User: What is the target?

Advisor: Dihydroxy-acid dehydratase from Eubacteriales, an enzyme of branched-chain amino acid synthesis. The sequence may cover just one domain.

User: Here is the target: MLKSQKARKENPEFDPMRLGTGWIPEELSQPQILLESTFGDSHPGSTHLNTLVDSAGLGVYKKNAKPAVHTATDICDGVACGHEGIRYSLASRDIISSLVEIHARSAPYDGMVLFSSCDKAVPAHLMTIARLGCP

And the starting 77-residue minibinder: GPSIADILIEVLDEIVEETQDEENREKLKEFKKMFEEAAEEDDDDDDAFFQAAIDLLRAREPDGDDDDVTVMARALN

Predicted structure:
């Protein structure tokens, strides 16, 4: 049994909340796939991610599964360079990793797809995937 | 219903269709074929397979001013 479907049987609050986010009843019994990106205006790699996430979502729908979208966006080292904001570069990696993990663990997703494009976001996503893969 | 691997294969199909650069599109098609073949073998560790395949995709994204995209995927059991 999928993780998502076991959780629905055990907690009567899941269905009303998902319907409230715009899901339809048929989708509640489908595999639930987290799609998370660093989409935002931080740098050129991040500003295009919404288009890829939309395309990934079409693939999930085509297989009778339901995508759920989250964003934990990044900063640009190039924009921050020479400015005091560069101090936040390593911290942003830790924050992205933690927030993605929170999203992946706080709801009973059956799978996830992560989209990233910079020197800090890629290792943040690798850190999260490694943590979630440990038994 | 579909396996998580089947869903991820369809996600790769949509990313291929979204990719406009011909060289990267062909690389993504090769990756998808390898992913499909490995999924048919019922590997002992589906999570490790999906991560390796996505890493190959990362290496082949277009390189423009840090706009390369890395895609990672896994099942959550």
């Amino acid at each position: 049994m999928l993780k998502s479907q076991k959780a629905r049987k055990e907690n009567p609050e899941f269905d009303p909340m998902r319907l409230g986010t715009g899901w339809i009843p048929e989708e509640l019994s489908q595999p639930q796939i987290l799609l998370e990106s660093t989409f935002g205006d931080s740098h050129p790699g991040s500003t295009h991610l919404n288009t890829l996430v939309d395309s990934a979502g079409l693939g999930v729908y085509k297989k009778n599964a339901k995508p759920a979208v989250h964003t934990a966006t990044d900063i640009c080292d190039g924009v921050a360079c020479g400015h005091e904001g560069i101090r936040y570069s390593l911290a942003s990696r830790d924050i992205i990793s933690s927030l993605v993990e929170i999203h992946a663990r706080s709801a009973p997703y059956d799978g996830m797809v992560l989209f990233s494009s910079c020197d800090k976001a890629v290792p943040a996503h690798l850190m999260t995937i490694a943590r979630l893969g440990c038994p | 219903g579909p396996s998580i691997a089947d869903i991820l294969i369809e996600v790769l199909d949509e990313i291929v269709e979204e990719t406009q650069d011909e060289e990267n599109r062909e690389k993504l098609k090769e990756f998808k074929k390898m992913f499909e073949e490995a999924a048919e073998e019922d590997d002992d560790d589906d999570d490790a397979f999906f991560q390796a395949a996505i890493d190959l995709l990362r290496a082949r994204e277009p390189d423009g001013d840090d706009d390369d995209v890395t895609v990672m995927a896994r099942a959550l059991n």

What is the site like?

Advisor: The binder's first helix lies along the target helix running through Leu52 to Lys63. The binder's second strand pairs with target Met112, Leu114 and Ser116 through backbone hydrogen bonds. All structures and binding effects here come from computation, not measurement.

User: Binder Ser3 has no lasting target contact. Is binding predicted to be stronger or weaker with the substitution p.Ser3Arg?

Advisor: Neither; about equal. Arginine finds no partner either, so the starting design stays.

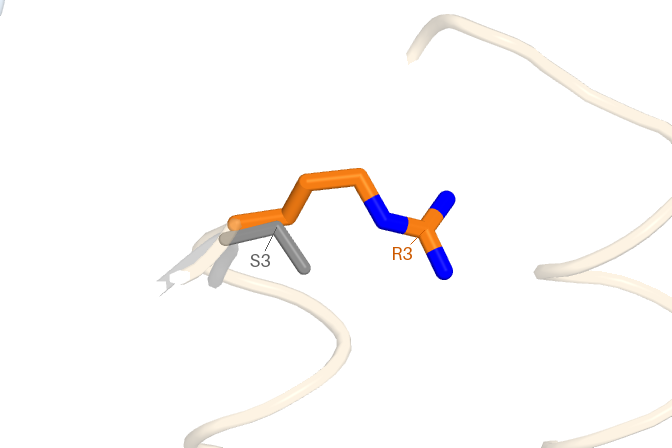
Binder p.Ser3Arg, with the old side chain gray and the new orange; target residues, blue in other close-ups, are too distant to draw. The close-ups each come from a single predicted structure, whose polar contacts are dashed; the text follows the consensus of the predictions, so the two can differ.

User: Binder Val11 rests on target Ala56. Is it true that p.Val11Ile would impair predicted recognition?

Advisor: True, recognition would be impaired. Isoleucine also reaches target Val60, but its extra carbon may crowd the two helices.

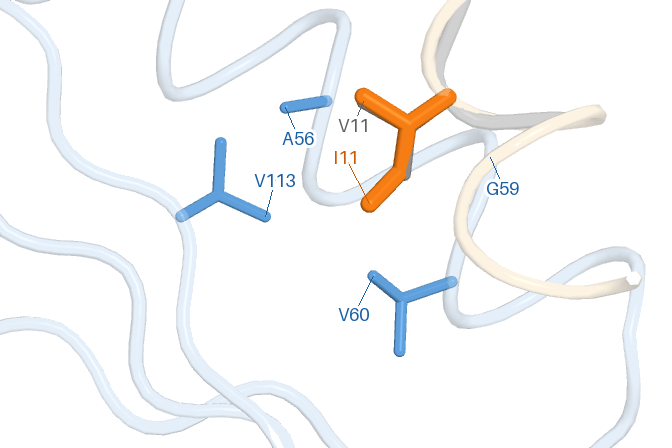
Binder p.Val11Ile beside target Ala56, Gly59, Val60 and Val113.

User: Next come p.Ile7Ala, p.Glu14Ile, p.Arg58Phe and p.Asp67Glu together. Binder Ile7 nestles among target Pro31, Ile33, Val60, Lys63 and Ala65. Binder Glu14 lies along target Ser55, Leu58 and Gly59 and forms a salt bridge with Lys62. Binder Arg58 is free, and Asp67 grazes target Pro44 and Gly45. Is the modelled association less stable?

Advisor: Yes, much less, and no reliable pose emerges. Losing hydrophobic bulk at position 7 and reach at 14 could both matter, but their effects cannot be separated.

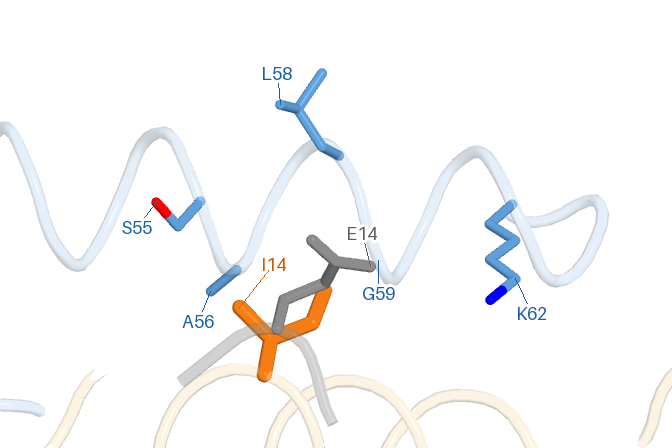
Binder p.Glu14Ile beside target Ser55, Leu58, Gly59 and Lys62.

User: Is p.Arg58Trp, at that free loop position, bad news for predicted binding?

Advisor: Neither good nor bad. Tryptophan meets target His48, apparently to little benefit, and is not kept.

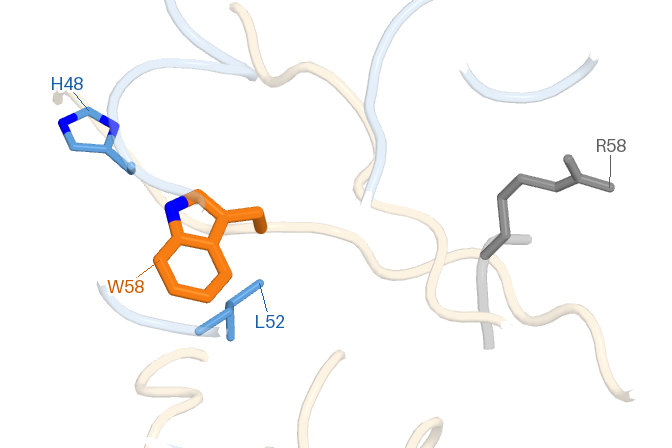
Binder p.Arg58Trp near target His48 and Leu52, with the old binder laid onto the new pose.

User: Take p.Leu8Gln, p.Glu10His, p.Val11Ile and p.Arg58Val. Binder Leu8 brushes target Val113, while binder Glu10 lies against target Gly59, Lys62 and Lys63; positions 11 and 58 are as before. Stronger or weaker predicted binding?

Advisor: Far weaker, with no dependable placement. Ile11 is unfavorable alone, and removing an acid beside the target's lysines may add to the cost.

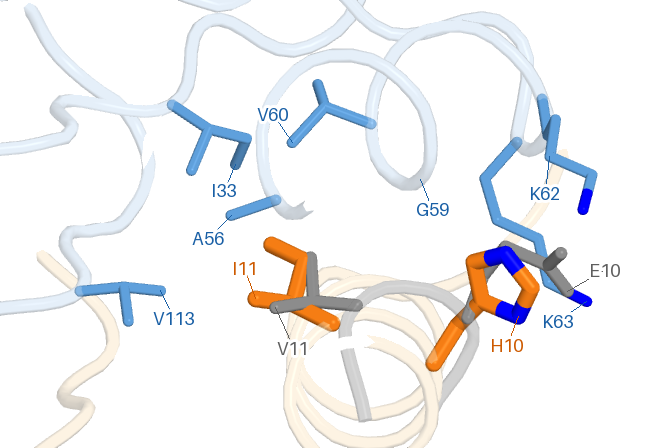
Binder p.Val11Ile and p.Glu10His near target Ala56, Val60, Lys62 and Lys63.

User: Another candidate combines p.Leu8Met, p.Glu14Lys, p.Glu18Arg and p.Asp65Phe. Besides the Leu8 and Glu14 contacts, binder Glu18 touches target Leu52 and hydrogen-bonds to Ser55, and binder Asp65 skims target Pro44. Predicted recognition would suffer: true?

Advisor: Not true; it stays steady. Binder Lys14 still lies along the target helix, though near the like charge of target Lys62, which now pairs with binder Glu10. Binder Arg18 hydrogen-bonds to target Thr51 and Ser55, while binder Met8 and Phe65 meet target Gly111 and Pro44, respectively. Gains may offset losses. The starting design remains the best design so far.

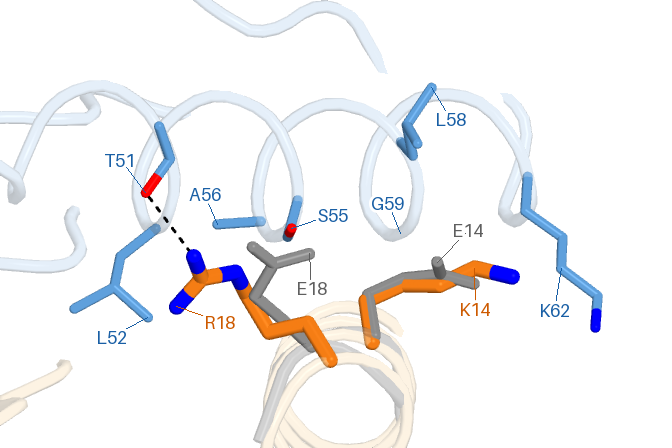
Binder p.Glu14Lys and p.Glu18Arg beside target Thr51, Ser55 and Lys62.

User: Binder Ala73, in the pairing strand, only grazes target Met112, Val113 and Ile129. Does p.Ala73Gly make the modelled association less stable?

Advisor: No, more stable. Glycine's own contacts stay faint, but binder Phe49 now reaches target Ile129, and binder Asp67 hydrogen-bonds to the backbone of target Gly45. Removing the methyl may let the binder settle closer. This becomes the best design so far.

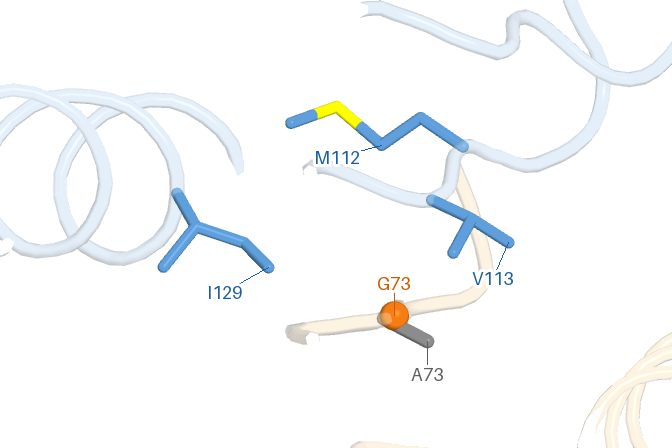
Binder p.Ala73Gly beside target Met112, Val113 and Ile129.

User: Is p.Gly73Phe, at that same lightly touching position, bad news for predicted binding?

Advisor: Yes. The ring leans on target Val113, but binder Val11 loses its contact there, and the Phe49 contact and Asp67 hydrogen bond just gained disappear. Bulk probably props the surfaces apart, so Gly73 stays.

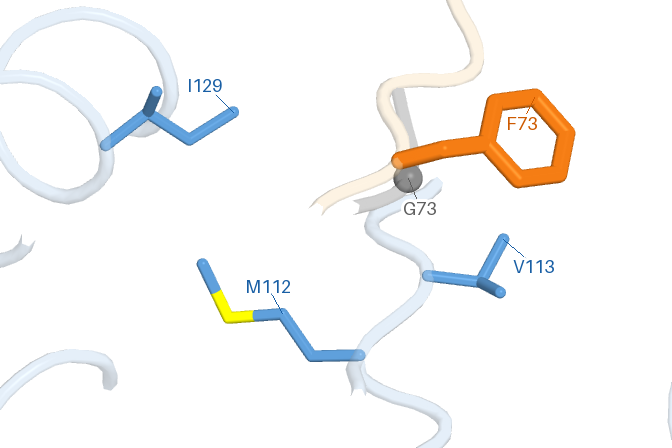
Binder p.Gly73Phe beside target Met112, Val113 and Ile129.

User: Binder Phe50, in the first strand, brushes target Val113. Is predicted binding stronger or weaker with p.Phe50His?

Advisor: Weaker. Histidine has no stable target contact, and binder Phe49 and Glu61 lose target Ile129 and Pro44, respectively. The more polar ring may support the binder's fold less well.

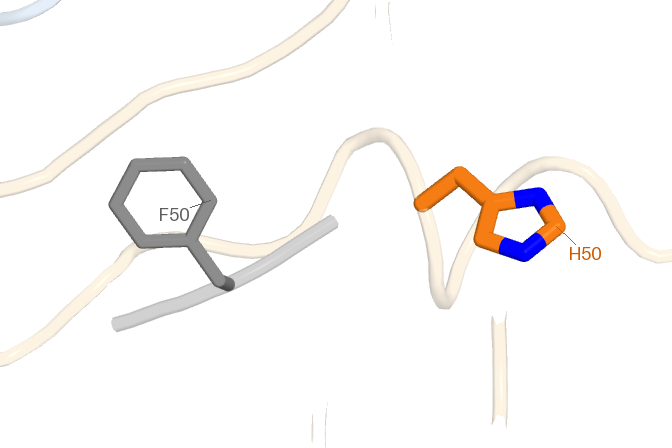
Binder p.Phe50His, with the old binder laid onto the new pose and no target residue close enough to draw.

User: Binder Arg60 sits in a loop with no regular target partner. Would p.Arg60Leu impair predicted recognition?

Advisor: It would. Leucine has no partner either, and the same Phe49 and Glu61 contacts vanish. The effect seems indirect; the contacts don't reveal its cause.

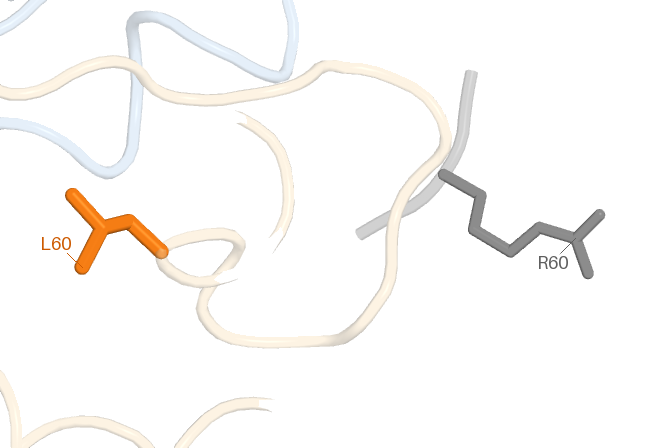
Binder p.Arg60Leu, with the old binder laid onto the new pose and no target residue within drawing range.

User: Consider p.Glu10Arg, p.Glu18Arg, p.Met72Tyr and p.Gly73Asp. The glutamates face the target helix, and Gly73 makes only light contact. Binder Met72 pairs its backbone with target Leu114 and tucks against His125, Leu126 and Ile129. Is the modelled association less stable?

Advisor: Yes, and the pose differs. Binder Tyr72 pairs with target Ile129 instead, binder Arg10 nears the like-charged target Lys62, and binder Arg18 bonds to target Thr51. Disrupted strand pairing is a plausible cause, though no substitution is isolated.

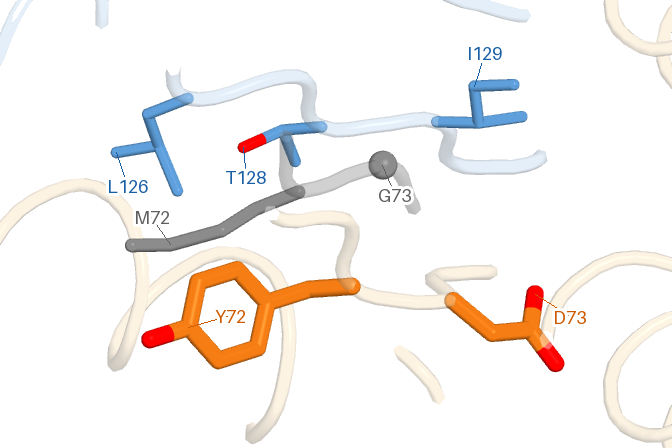
Binder p.Met72Tyr and p.Gly73Asp near target Leu126, Thr128 and Ile129, with the old binder laid onto the new pose.

User: What about p.Val11Leu, p.Glu14His, p.Glu61Val and p.Ala75His? Binder Val11 touches target Ala56 and Val113, and binder Glu14 bridges to target Lys62. Binder Glu61 meets target Pro44, and binder Ala75 skims target Asp110 and Gly111. Bad news for predicted binding?

Advisor: Very bad; no trustworthy pose is found. Crowding at position 11 would fit the isoleucine result, but any of these could contribute.

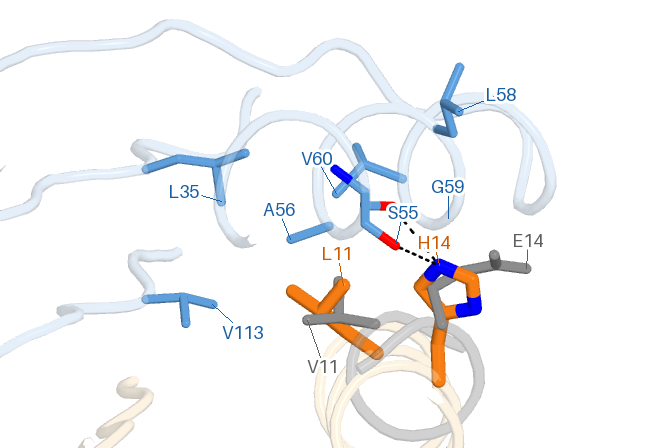
Binder p.Glu14His and p.Val11Leu near target Ser55, Ala56, Leu58 and Val113.

User: Now p.Ser3Arg, p.Val16Ile, p.Leu56Ser and p.Arg74Met. Binder Ser3 and Val16 are free of the target, and Leu56 grazes target Pro44 and Gly45. Binder Arg74 pairs with target Met112, lies against it and Ile129, and hydrogen-bonds to the Ile129 backbone. Stronger or weaker predicted binding?

Advisor: Stronger. Binder Met74 gives up that last hydrogen bond but keeps the rest and adds target Cys134. The other new residues make no lasting contact. Methionine plausibly suits this hydrophobic patch, though it cannot take sole credit. All four carry forward in the best design so far.

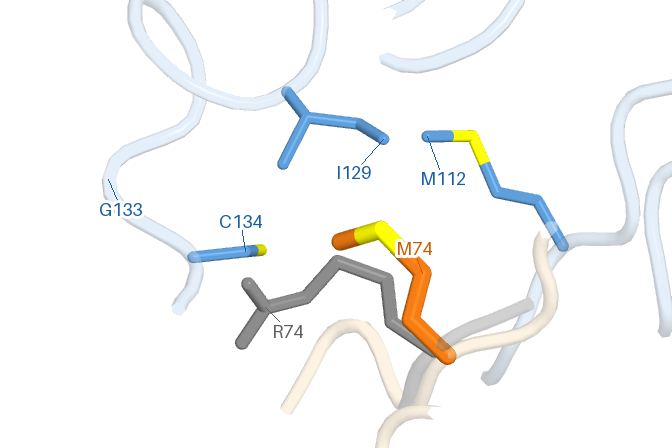
Binder p.Arg74Met beside target Met112, Ile129, Gly133 and Cys134.

User: Binder Ala75 lightly touches target Asp110, Gly111 and Cys134. Is it true that p.Ala75Val would impair predicted recognition?

Advisor: True. Valine still only skims target Asp110 and Gly111, and misses Cys134. Small gains elsewhere don't compensate, and the contacts leave the reason unclear.

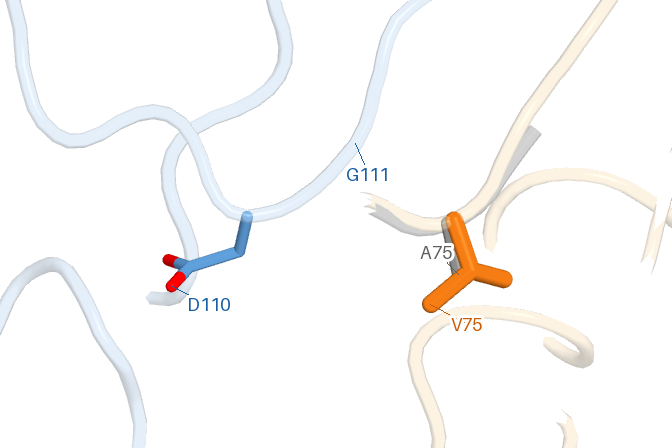
Binder p.Ala75Val beside target Asp110 and Gly111.

User: Binder Glu14 still stretches from target Ser55 to Lys62. Does p.Glu14Val alone make the modelled association less stable?

Advisor: Yes, much less. Valine reaches only target Ser55, even though binder Glu10 takes over the salt bridge. Since lysine was tolerated at 14 alongside other changes, length may matter more than charge. Valine is also a poorer helix former.

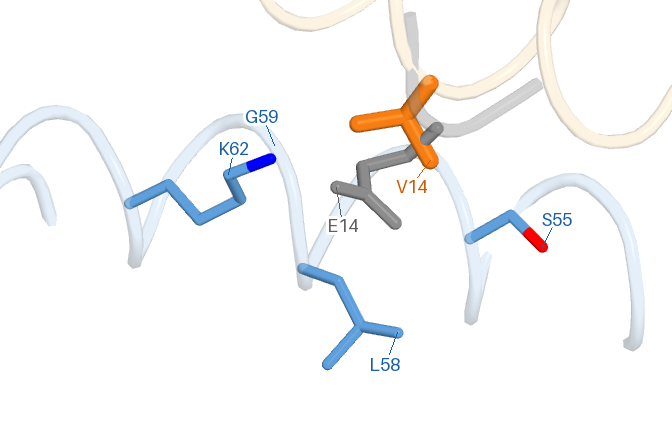
Binder p.Glu14Val beside target Ser55, Leu58, Gly59 and Lys62.

User: Try p.Ile4Val, p.Asp6Asn, p.Leu8Trp and p.Glu14Gln. Binder Ile4 rests on target Asp110, binder Asp6 grazes target Lys63, binder Leu8 brushes target Met112 and Val113, and binder Glu14 has its usual contacts. Bad news for predicted binding?

Advisor: Yes, very, and the binder's placement is uncertain. Glutamine preserves length at 14, so length alone is not enough here. Tryptophan's bulk or the loss of acids near the target's lysines could be responsible.

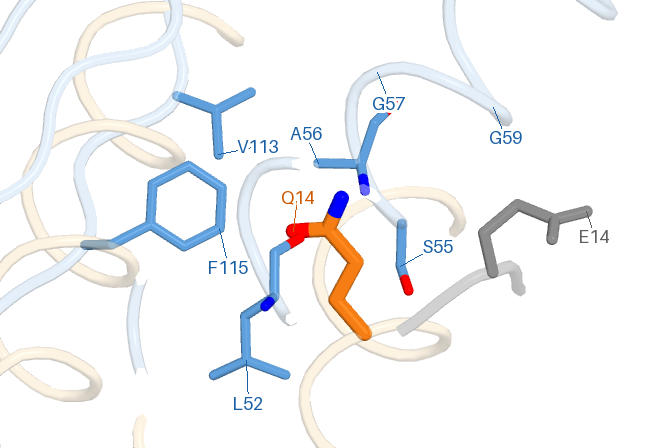
Binder p.Glu14Gln near target Ser55, Ala56 and Gly59, with the variant laid onto the earlier design's pose.

User: The binder's terminal Asn77 just reaches target Lys3. Is predicted binding stronger or weaker with p.Asn77Trp?

Advisor: Far weaker. Tryptophan settles among target Ala104, Tyr109, Gly111, Met112 and Leu132 and pairs with Asp110, but the pose shifts. Binder Val69, Thr70 and Val71 lose their hold on target Leu49, Ser116 and Phe115, respectively. Anchoring the tip seems to pull the strand's other end loose.

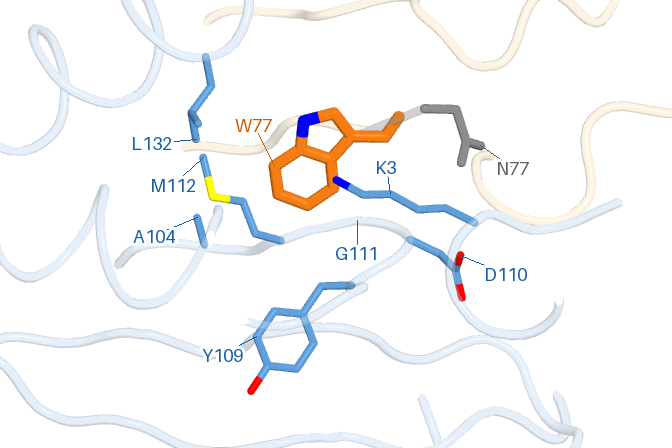
Binder p.Asn77Trp among target Ala104, Tyr109, Asp110, Met112 and Leu132.

User: Binder Val71 sits against target Phe115. Would p.Val71Ile impair predicted recognition?

Advisor: No, recognition would improve. Isoleucine keeps that contact, and binder Arg58 gains target Pro44, although binder Glu18 loses its hydrogen bond to target Ser55. The larger branched side chain suits a strand and probably covers the ring better. This is now the best design so far.

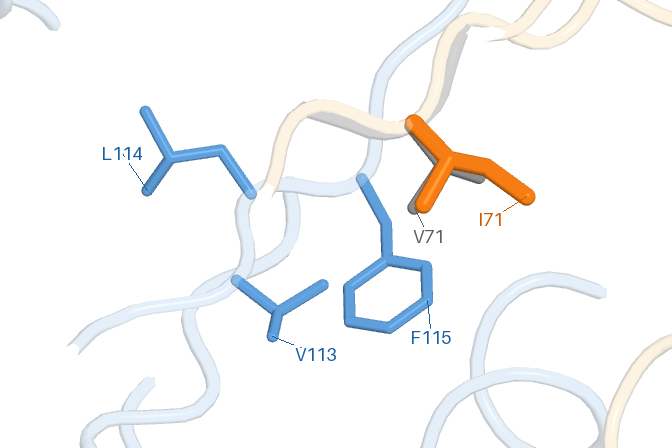
Binder p.Val71Ile beside target Val113, Leu114 and Phe115.

User: Take p.Glu10Trp, p.Val11Ile, p.Glu14Gly and p.Thr70Val. Binder Glu10 and Glu14 flank target Lys62, binder Val11 rests on target Ala56, and binder Thr70 pairs with target Ser116 and touches Val122. Is the modelled association less stable?

Advisor: Yes, much less. Binder Val70 keeps threonine's contacts, but the pose shifts. Binder Ile11 moves onto target Ile33, Val60 and Ala65, while binder Ile7 loses the first two. Binder Trp10 retains only target Lys63, and Gly14 makes scant contact. Together, the helix substitutions probably unseat it.

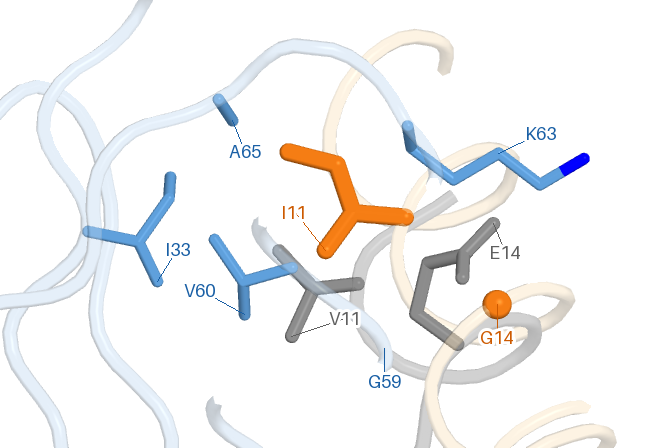
Binder p.Val11Ile and p.Glu14Gly near target Ile33, Gly59, Val60 and Ala65, with the old binder laid onto the new pose.

User: Which design is best overall?

Advisor: The one carrying p.Ser3Arg, p.Val16Ile, p.Leu56Ser, p.Val71Ile, p.Ala73Gly and p.Arg74Met. Its predicted binding is far better than the start's, with a confidently modelled interface.

Its sequence is: GPRIADILIEVLDEIIEETQDEENREKLKEFKKMFEEAAEEDDDDDDAFFQAAIDSLRAREPDGDDDDVTIMGMALN

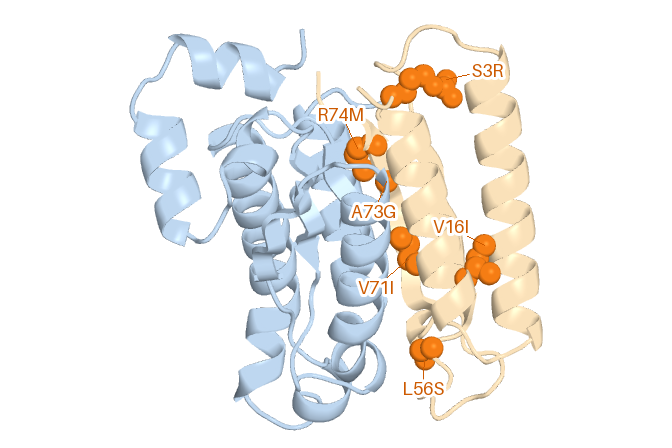
The final complex, with the target pale blue, the binder pale orange and side chains that differ from the start as orange spheres.

User: What does this target want from a binder?

Advisor: The predictions favor a paired strand and a closely seated helix. Binder positions 70, 72, 74 and 76 make backbone hydrogen bonds to target Ser116, Leu114, Met112 and Asp110, respectively. The favored strand has isoleucine at 71 against target Phe115, glycine at 73 and alanine at 75. Its methionines at 72 and 74 cover the hydrophobic surface around target Ile129, though neither is tested in isolation.

In the helix, the favored design keeps hydrophobic Ile7 by target Ile33 and Val60, compact Val11 over target Ala56, and long glutamates at 10 and 14 near target Lys62. Binder Phe50 and Arg60 are worth retaining despite little direct contact.

The predictions disfavor extra bulk at binder positions 11, 73 and 75, a short side chain at 14, and tryptophan at 77. New contacts appear to help only when the helix and strand stay seated.